Reading a Toxin Surface: Nanobody Edits Round by Round

Let's begin on the target, at the patch this binder covers. One side is helical, with N36, N39, K42, L43 and S46. A loop follows, where V48 and I49 offer greasy surface and D50 offers a negative charge, and G70 sits at the edge. The protein is a toxin of the RelE/StbE family from Lancefieldella rimae, and the binder is a nanobody.

Everything here, structures and outcomes alike, is computed; no binding has been measured.

Target sequence: MTYEIRFTKTARRQIHEITFYLKKLGPAAANRFLENLRNQIKLLESGVIDYGKSHIKELAAVDIHSCLAGKYVLLYRVLDGTIVILSVFHGSQDYAKLFRESPCGV
Starting nanobody: QVQLQESGGGLVQAGGSLRLSCAASGRISNILDFGWFRQAPGTEREFVAAINWSDGTTYYADSVKGRFTISIDKAKNTVYLQMNSLKPEDTAVYYCAAGRAGKPLNRADYWGQGTQVTVSS

A model of the two together, with the target as the first chain:
Amino acid sequence: MTYEIRFTKTARRQIHEITFYLKKLGPAAANRFLENLRNQIKLLESGVIDYGKSHIKELAAVDIHSCLAGKYVLLYRVLDGTIVILSVFHGSQDYAKLFRESPCGV
Amino acid sequence: QVQLQESGGGLVQAGGSLRLSCAASGRISNILDFGWFRQAPGTEREFVAAINWSDGTTYYADSVKGRFTISIDKAKNTVYLQMNSLKPEDTAVYYCAAGRAGKPLNRADYWGQGTQVTVSS
Repeated sequence: MTYEIRFTKTARRQIHEITFYLKKLGPAAANRFLENLRNQIKLLESGVIDYGKSHIKELAAVDIHSCLAGKYVLLYRVLDGTIVILSVFHGSQDYAKLFRESPCGV
Repeated sequence: QVQLQESGGGLVQAGGSLRLSCAASGRISNILDFGWFRQAPGTEREFVAAINWSDGTTYYADSVKGRFTISIDKAKNTVYLQMNSLKPEDTAVYYCAAGRAGKPLNRADYWGQGTQVTVSS
């Protein structure tokens, strides 16, 4: 089974911000982030792996799924053959709190 | 109805290479994907690589991309994992899995017994 992948406005903004931050550290860091992101999106689109709901109870309770793209966490929802990427955070962040405080646009 | 036998594990120095094999037998006509997973003591099993049996499309975990190559030999019903530039972090039991259409590979019905890979510093 394959999925259509969509990104919310919030997720696109976060990816942009992460990329700009990483470019200041050097093009290699930004390229690695984008490569890891593309690889994980390919895996999600293929449906070959089901990463399941978030390990964080609060997020799982509202059907939020999670997976890693390198050191970054993708939070997403699965809706009728579509995966909607809701947010992208660094894994060291308190992303459950940040997600709760951040509205998700479609 | 599908049986998987891994082989090729062993002890290797960091920076070395190893090739794992997974021989499939039984009724493999319904199998969509084959893949490799690994598990170190005290950790959850993690995805390593997968290949679509029909068209050869490959998928890799971020941690192994560029170092590991999954491939197939349809004449021998065998899936390979070529592991180059091995690191101590690659030390694990490696499992072969086979998935039918409609079932994610990490929830596959068919698994091998595992082969130990140990990478020394």

In the starting model, the binder's Y59, in CDR2, lies across K42, L43, S46 and V48. Framework residues F37 and F47 cover I49, and F47 also reaches L43. The backbones of T58 and Y60 hydrogen-bond to K42 and N39, while D62 and K65 bond to N39 through their side chains. D62 also touches N36 and bonds to the backbone of G70. In CDR3, P104, L105, N106 and R107 meet the loop from V48 to D50.

Each round edits the parent, the best design so far. A superior design becomes the new parent; otherwise its edits are dropped.

1. The first round pairs A50S, in CDR2, with R107Q, in CDR3. A50 only grazes V48, while R107 lies against D50 and forms a salt bridge with it. By the score, the double edit is far inferior to the parent. The model finds no placement it trusts, so new contacts can't be read. Glutamine is polar but uncharged, so losing the salt bridge is a likely part of the trouble.

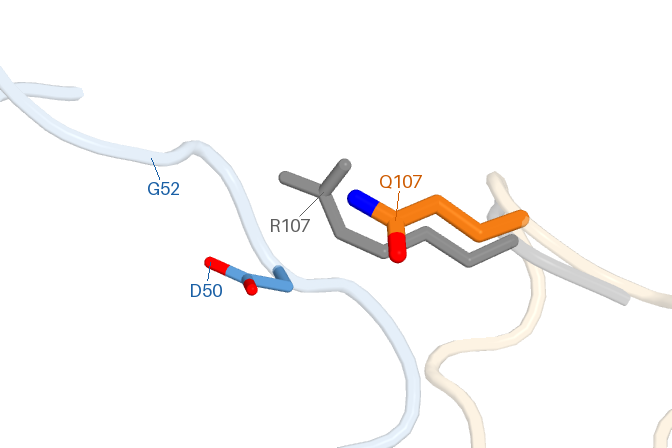
R107Q beside target residues D50 and G52, laid onto the earlier design's pose, with the old side chain gray, the new one orange and the target blue. Dashes in these pictures mark polar contacts in a single prediction; a bond that most other predictions lack is treated as absent in the text.

2. Now P104S and N106A, both in CDR3. P104 rests on I49 and D50; N106 touches I49, and its side chain hydrogen-bonds to the backbone of D50. This version is also far inferior by the score, again without a trustworthy placement. Alanine cannot make a side-chain hydrogen bond, which probably hurts, though the round can't separate that from the loss of proline.

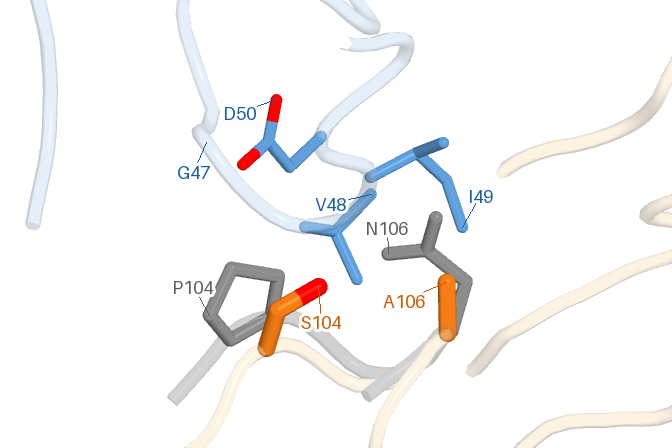
P104S and N106A near G47, V48, I49 and D50, laid onto the earlier design's pose.

3. Next come Y59F in CDR2 and L105H in CDR3. Y59 spans K42, L43, S46 and V48. L105 touches V48 and pairs with it backbone to backbone. Far inferior, says the score, and the pose is uncertain. Phenylalanine keeps the ring and loses only the hydroxyl, while histidine swaps a greasy side chain for a more polar one. Either change could matter, and nothing here tells us which does.

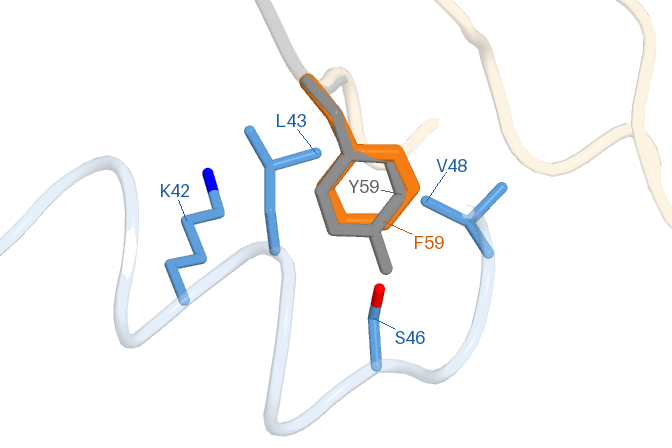
Y59F near K42, L43, S46 and V48, laid onto the earlier design's pose.

4. We move to CDR1, with N30S and D33S. N30 has no steady contact with the target, and D33 just brushes V48. This pair is superior by the score, so S30 and S33 are carried forward in a new parent. Neither serine holds a steady contact, so the gain doesn't come from new touches. One inference is that removing a negative charge beside greasy V48 helps, but N30S may contribute too.

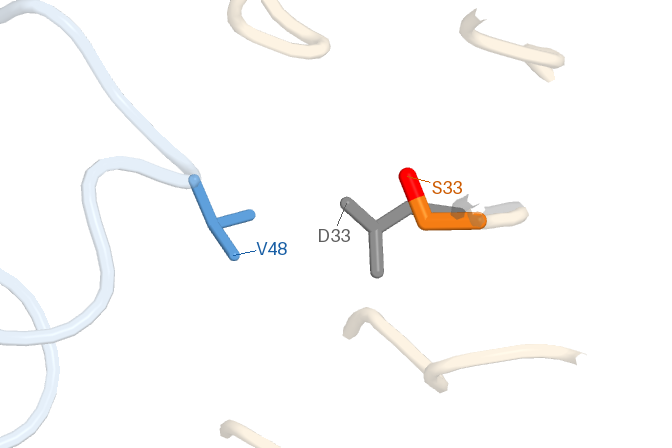
D33S near target residue V48.

5. Back in CDR3, the edits are L105Y and R107I. L105 still touches V48 and shares the backbone pairing; R107 still holds D50 by charge. The result is far inferior to the new parent by the score, with no dependable placement. Isoleucine has no charge to offer D50, a probable cost, while tyrosine adds bulk where leucine sat.

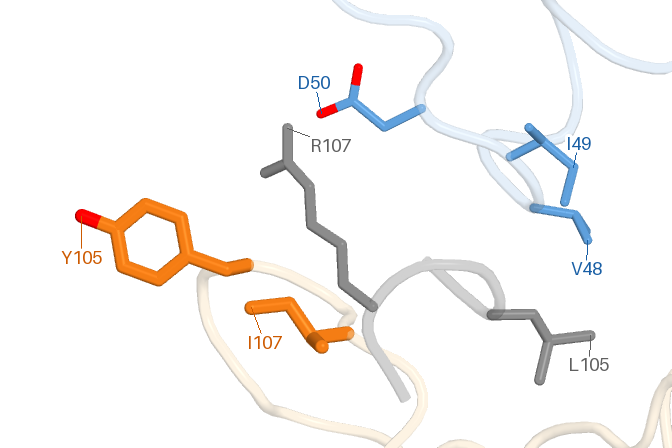
L105Y and R107I near V48, I49 and D50, laid onto the earlier design's pose.

6. Here Y59R joins P104A. Y59 covers K42, L43, S46 and V48, and P104 rests on I49 and D50. By the score the design is far inferior, but this time the pose is readable. R59 keeps only L43, whereas A104 keeps both of proline's contacts. R107 gains a hydrogen bond to the backbone of D50, but T58 loses its bond to K42 and K65 its contact with N39. Arginine's positive charge probably sits poorly near K42, which is also positive.

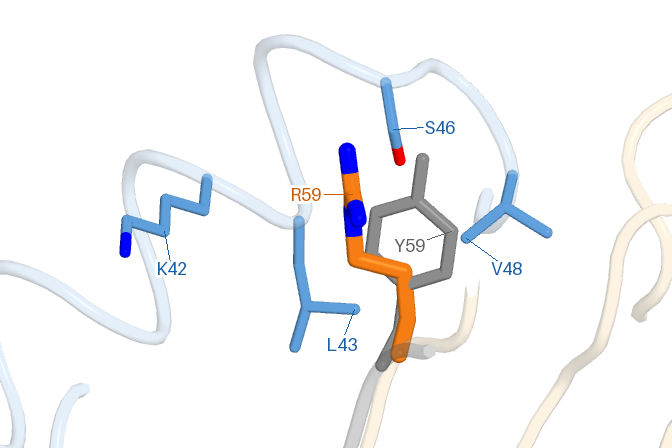
Y59R near K42, L43, S46 and V48.

7. Y59T and N106Y come together. The first replaces the ring lying over K42, L43, S46 and V48; the second replaces the asparagine that touches I49 and bonds to D50's backbone. The score puts this one far below the parent, plainly inferior, and the model can't place it with confidence. Threonine is too small to cover what tyrosine covers, and tyrosine is much bulkier than asparagine, so both sites may suffer.

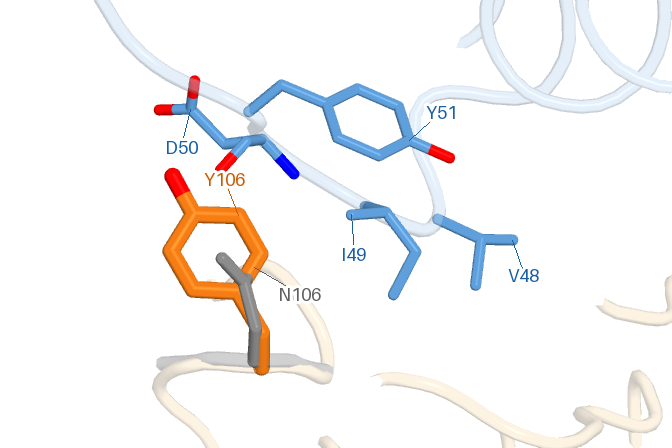
N106Y near V48, I49, D50 and Y51, laid onto the earlier design's pose.

8. This round takes T58I in CDR2 and L105F in CDR3. T58 bonds to K42 through its backbone, and L105 meets V48 through both side chain and backbone. Far inferior by the score, and once more no reliable pose emerges. Changing T58's side chain need not remove a backbone bond, so the contacts don't fully explain the drop. Phenylalanine's extra bulk at 105 is one possible cause.

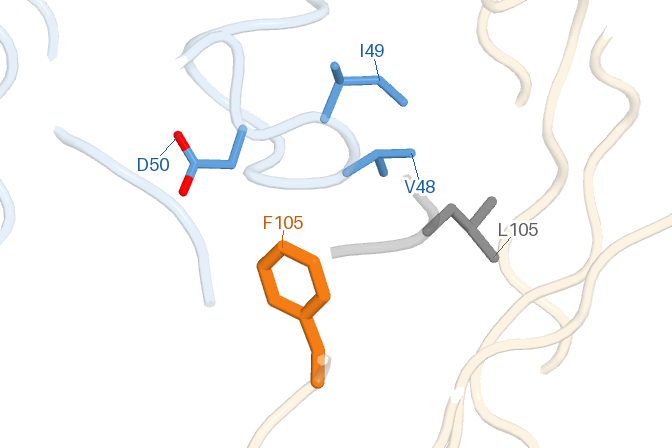
L105F near V48, I49 and D50, laid onto the earlier design's pose.

9. L105F returns, now beside Y59V. The parent's L105 is still on V48, and Y59 still spans K42, L43, S46 and V48. The pair proves far inferior by the score, with its placement unresolved. Valine is greasy but small and has no ring, so it likely leaves much of that surface uncovered. The shared L105F prevents a clean verdict on Y59V.

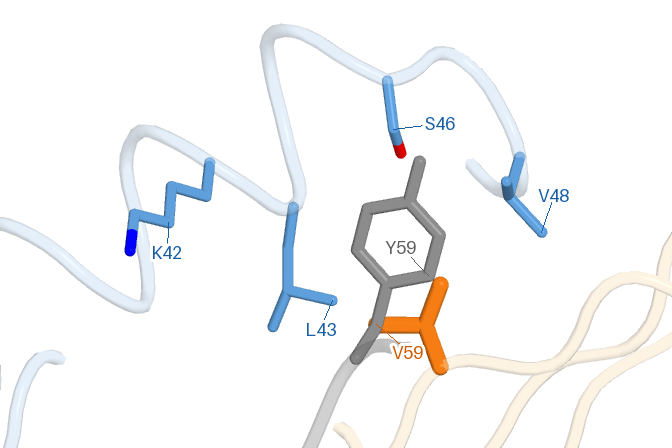
Y59V near K42, L43, S46 and V48.

10. In CDR1 again, the edits are I31K and S33M. Neither I31 nor S33 has a steady contact with the target. By the score, the new design is superior, and K31 and M33 join S30 and S33's replacement history in the parent: position 33 has gone from D to S to M. K31 still touches nothing steadily, M33 lightly meets V48, and P104 lets go of I49. Methionine is greasy, as V48 is, which may help, but so light a touch doesn't account for the whole gain.

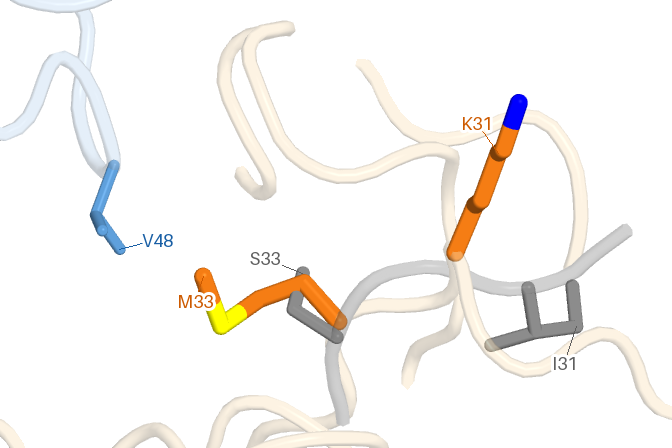
S33M and I31K near target residue V48.

11. With that parent in place, we try L105N and R107I. L105 now meets V48 through the backbone pairing alone, and R107 keeps its salt bridge with D50. The score calls the result far inferior, and the pose can't be trusted. Isoleucine again gives up the charge that answers D50, the likeliest loss, though asparagine also makes position 105 more polar.

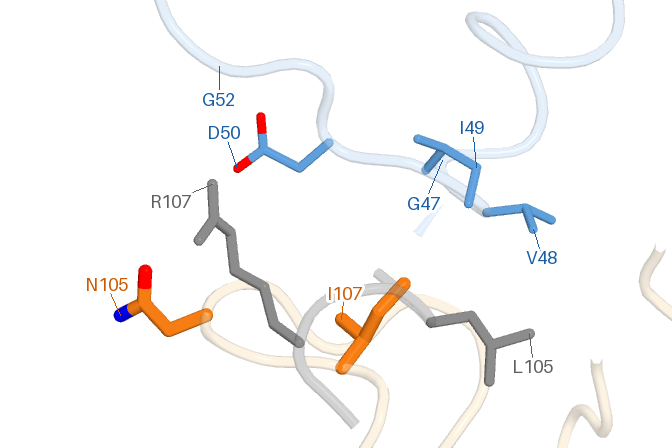
R107I and L105N near G47, V48, I49, D50 and G52, laid onto the earlier design's pose.

12. N106T is paired with D109K, also in CDR3. N106 touches I49 and D50 and bonds to D50's backbone; D109 has no steady contact. This design is inferior by the score, though by less than the other setbacks so far. T106 keeps I49 but loses D50 and the hydrogen bond, F47 picks up V48, and K109 touches nothing steadily. The lost bond is a reasonable suspect, but the charge reversal at 109 could also count.

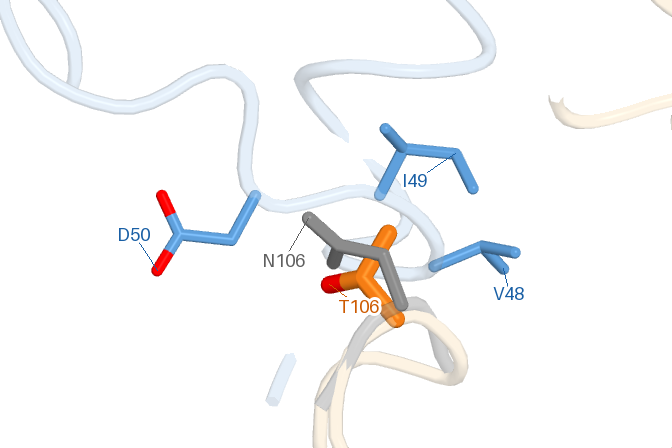
N106T near V48, I49 and D50.

13. G102L and P104L put two leucines into CDR3. G102 pairs backbone to backbone with the target's M1, and P104 rests on D50. Far inferior, by the score, with no confident placement to inspect. Leucine is much larger than glycine, so crowding near M1 is a fair guess, and a greasy side chain has little to offer charged D50.

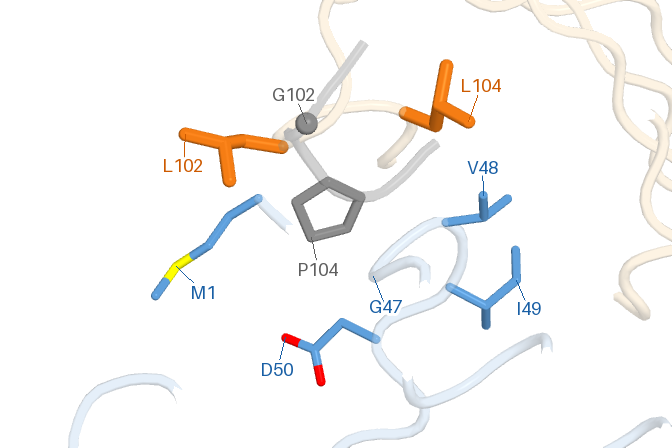
P104L and G102L near M1, G47, V48, I49 and D50, laid onto the earlier design's pose.

14. Now Y59K and R107T. Y59 covers K42, L43, S46 and V48, and R107 holds D50. The outcome is far inferior by the score, and the pose is unsettled. The pair puts a positive charge near K42 and removes the one facing D50, so the charges probably work against binding at both ends.

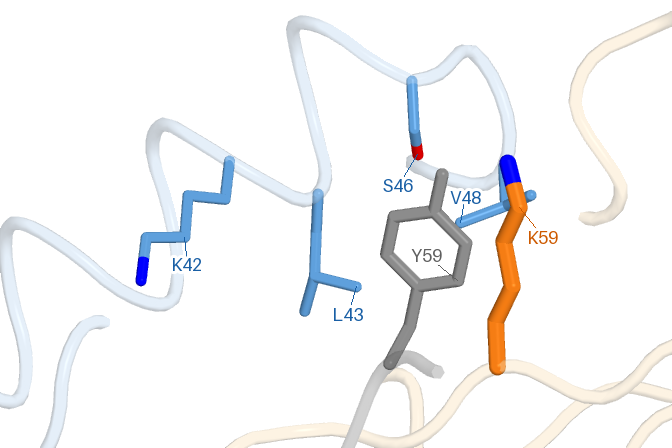
Y59K near K42, L43, S46 and V48.

15. N106K and R107F are neighbors. N106 touches I49 and D50 and bonds to D50's backbone, next to R107's salt bridge. By the score this is far inferior, without a reliable placement. Lysine does bring a positive charge close to D50, but it apparently doesn't make up for what the pair loses. Phenylalanine has no charge for D50 at all.

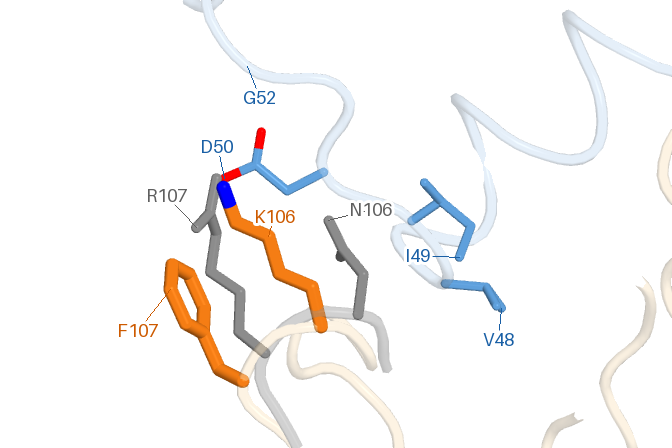
N106K and R107F near V48, I49, D50 and G52, laid onto the earlier design's pose.

16. P104T and L105Y sit side by side. P104 rests on D50, and L105 pairs with V48 through the backbone. Once scored, the design is far inferior, and the model doesn't commit to a pose. Tyrosine is bulkier than leucine and threonine lacks proline's rigidity, so the loop's shape may be disturbed, but the contacts can't confirm it.

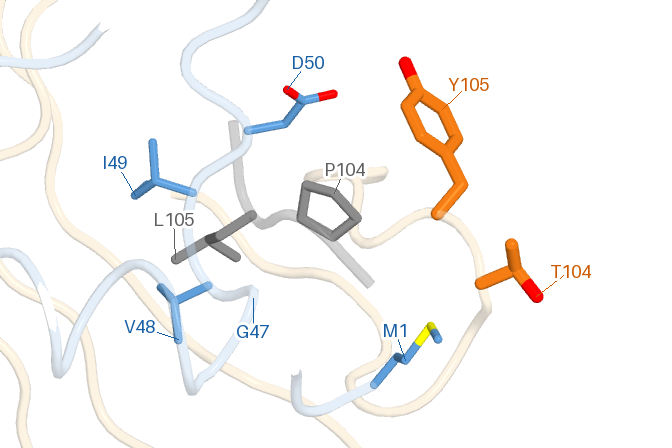
L105Y and P104T near M1, G47, V48, I49 and D50, laid onto the earlier design's pose.

17. L105P meets N106K. The parent's L105 offers V48 its backbone, while N106 reaches I49 and D50 and bonds to D50's backbone. The score finds the pair far inferior, and the placement remains doubtful. Proline restricts the backbone, the very part L105 uses here, so that edit is a natural suspect, with N106K possibly adding to the harm.

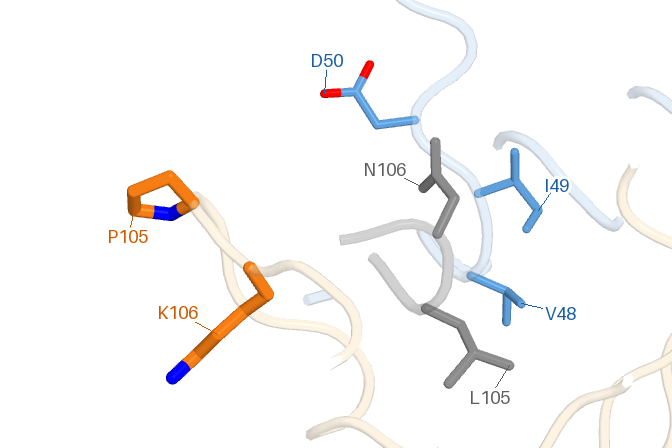
N106K and L105P near V48, I49 and D50, laid onto the earlier design's pose.

18. Y59I goes with G102V. Y59 spans K42, L43, S46 and V48; G102 pairs with M1's backbone. This design is far inferior by the score, and its contacts can be read. I59 keeps only S46, and V102 merely skims M1. T58 and Y60 lose their backbone bonds to K42 and N39. D62 loses G70, touches N39 and ends up near E35, another negative charge, while F47 gains V48. Isoleucine, without a ring, probably covers too little.

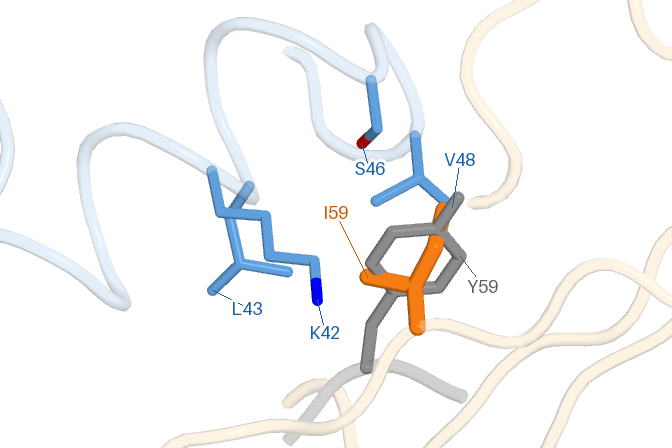
Y59I near K42, L43, S46 and V48.

19. L105I is a gentle edit on paper; N106W is a drastic one. L105 pairs with V48 through the backbone, and N106 touches I49 and D50 and bonds to D50's backbone. By the score, the two together are far inferior, with no pose to rely on. Tryptophan's bulk in place of a small polar side chain is the likelier problem, but L105I isn't cleared.

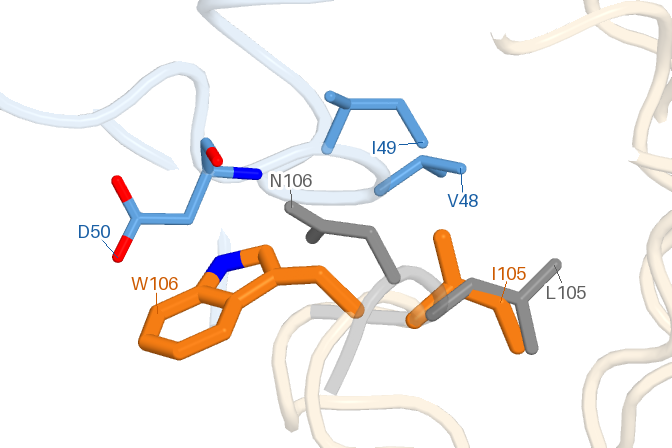
N106W and L105I near V48, I49 and D50, laid onto the earlier design's pose.

The best design overall is therefore the parent from round 10, carrying N30S, I31K and D33M. It is far superior to the starting nanobody by the score, and its predicted interface is confident.

Final nanobody: QVQLQESGGGLVQAGGSLRLSCAASGRISSKLMFGWFRQAPGTEREFVAAINWSDGTTYYADSVKGRFTISIDKAKNTVYLQMNSLKPEDTAVYYCAAGRAGKPLNRADYWGQGTQVTVSS

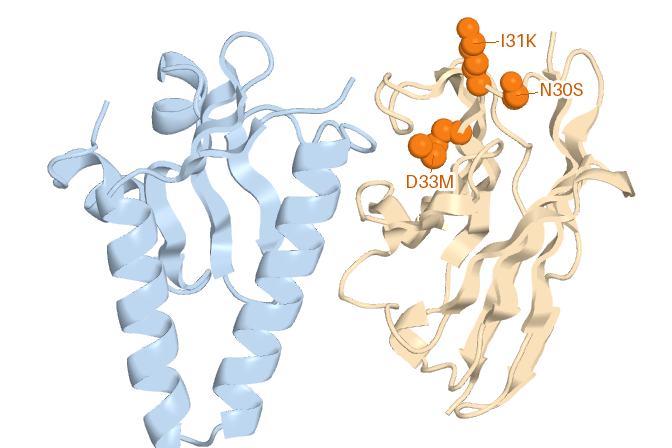
The whole final complex, with the target pale blue, the binder pale orange and the side chains that differ from the start shown as orange spheres.

So what does this target want from a binder? For the helix and V48, the predictions favor tyrosine at 59: a broad aromatic side chain with a hydroxyl. Small, greasy or positively charged replacements all sit in losing pairs, and so does phenylalanine. For D50, they favor a positive charge at 107, since every uncharged substitute appears in a far inferior design. At 106 they favor asparagine, small and polar, bonding to D50's backbone; bulky, charged or nonpolar replacements are best avoided.

At 105, leucine is the safe choice, and at 104, proline, although alanine there can keep the same contacts. Glycine at 102 leaves room beside M1. F37 and F47 cover the greasy surface and D62 anchors N39 and G70, but none of the three is ever edited, so their importance is inferred from contacts alone.

The gains come from CDR1, at the rim. There the predictions favor losing the acid at 33 and ending with greasy methionine near V48, alongside S30 and K31, whose separate shares are unknown. Nearly every lesson here rests on paired edits, so single edits at 59, 105, 106 and 107 would be the most informative next test.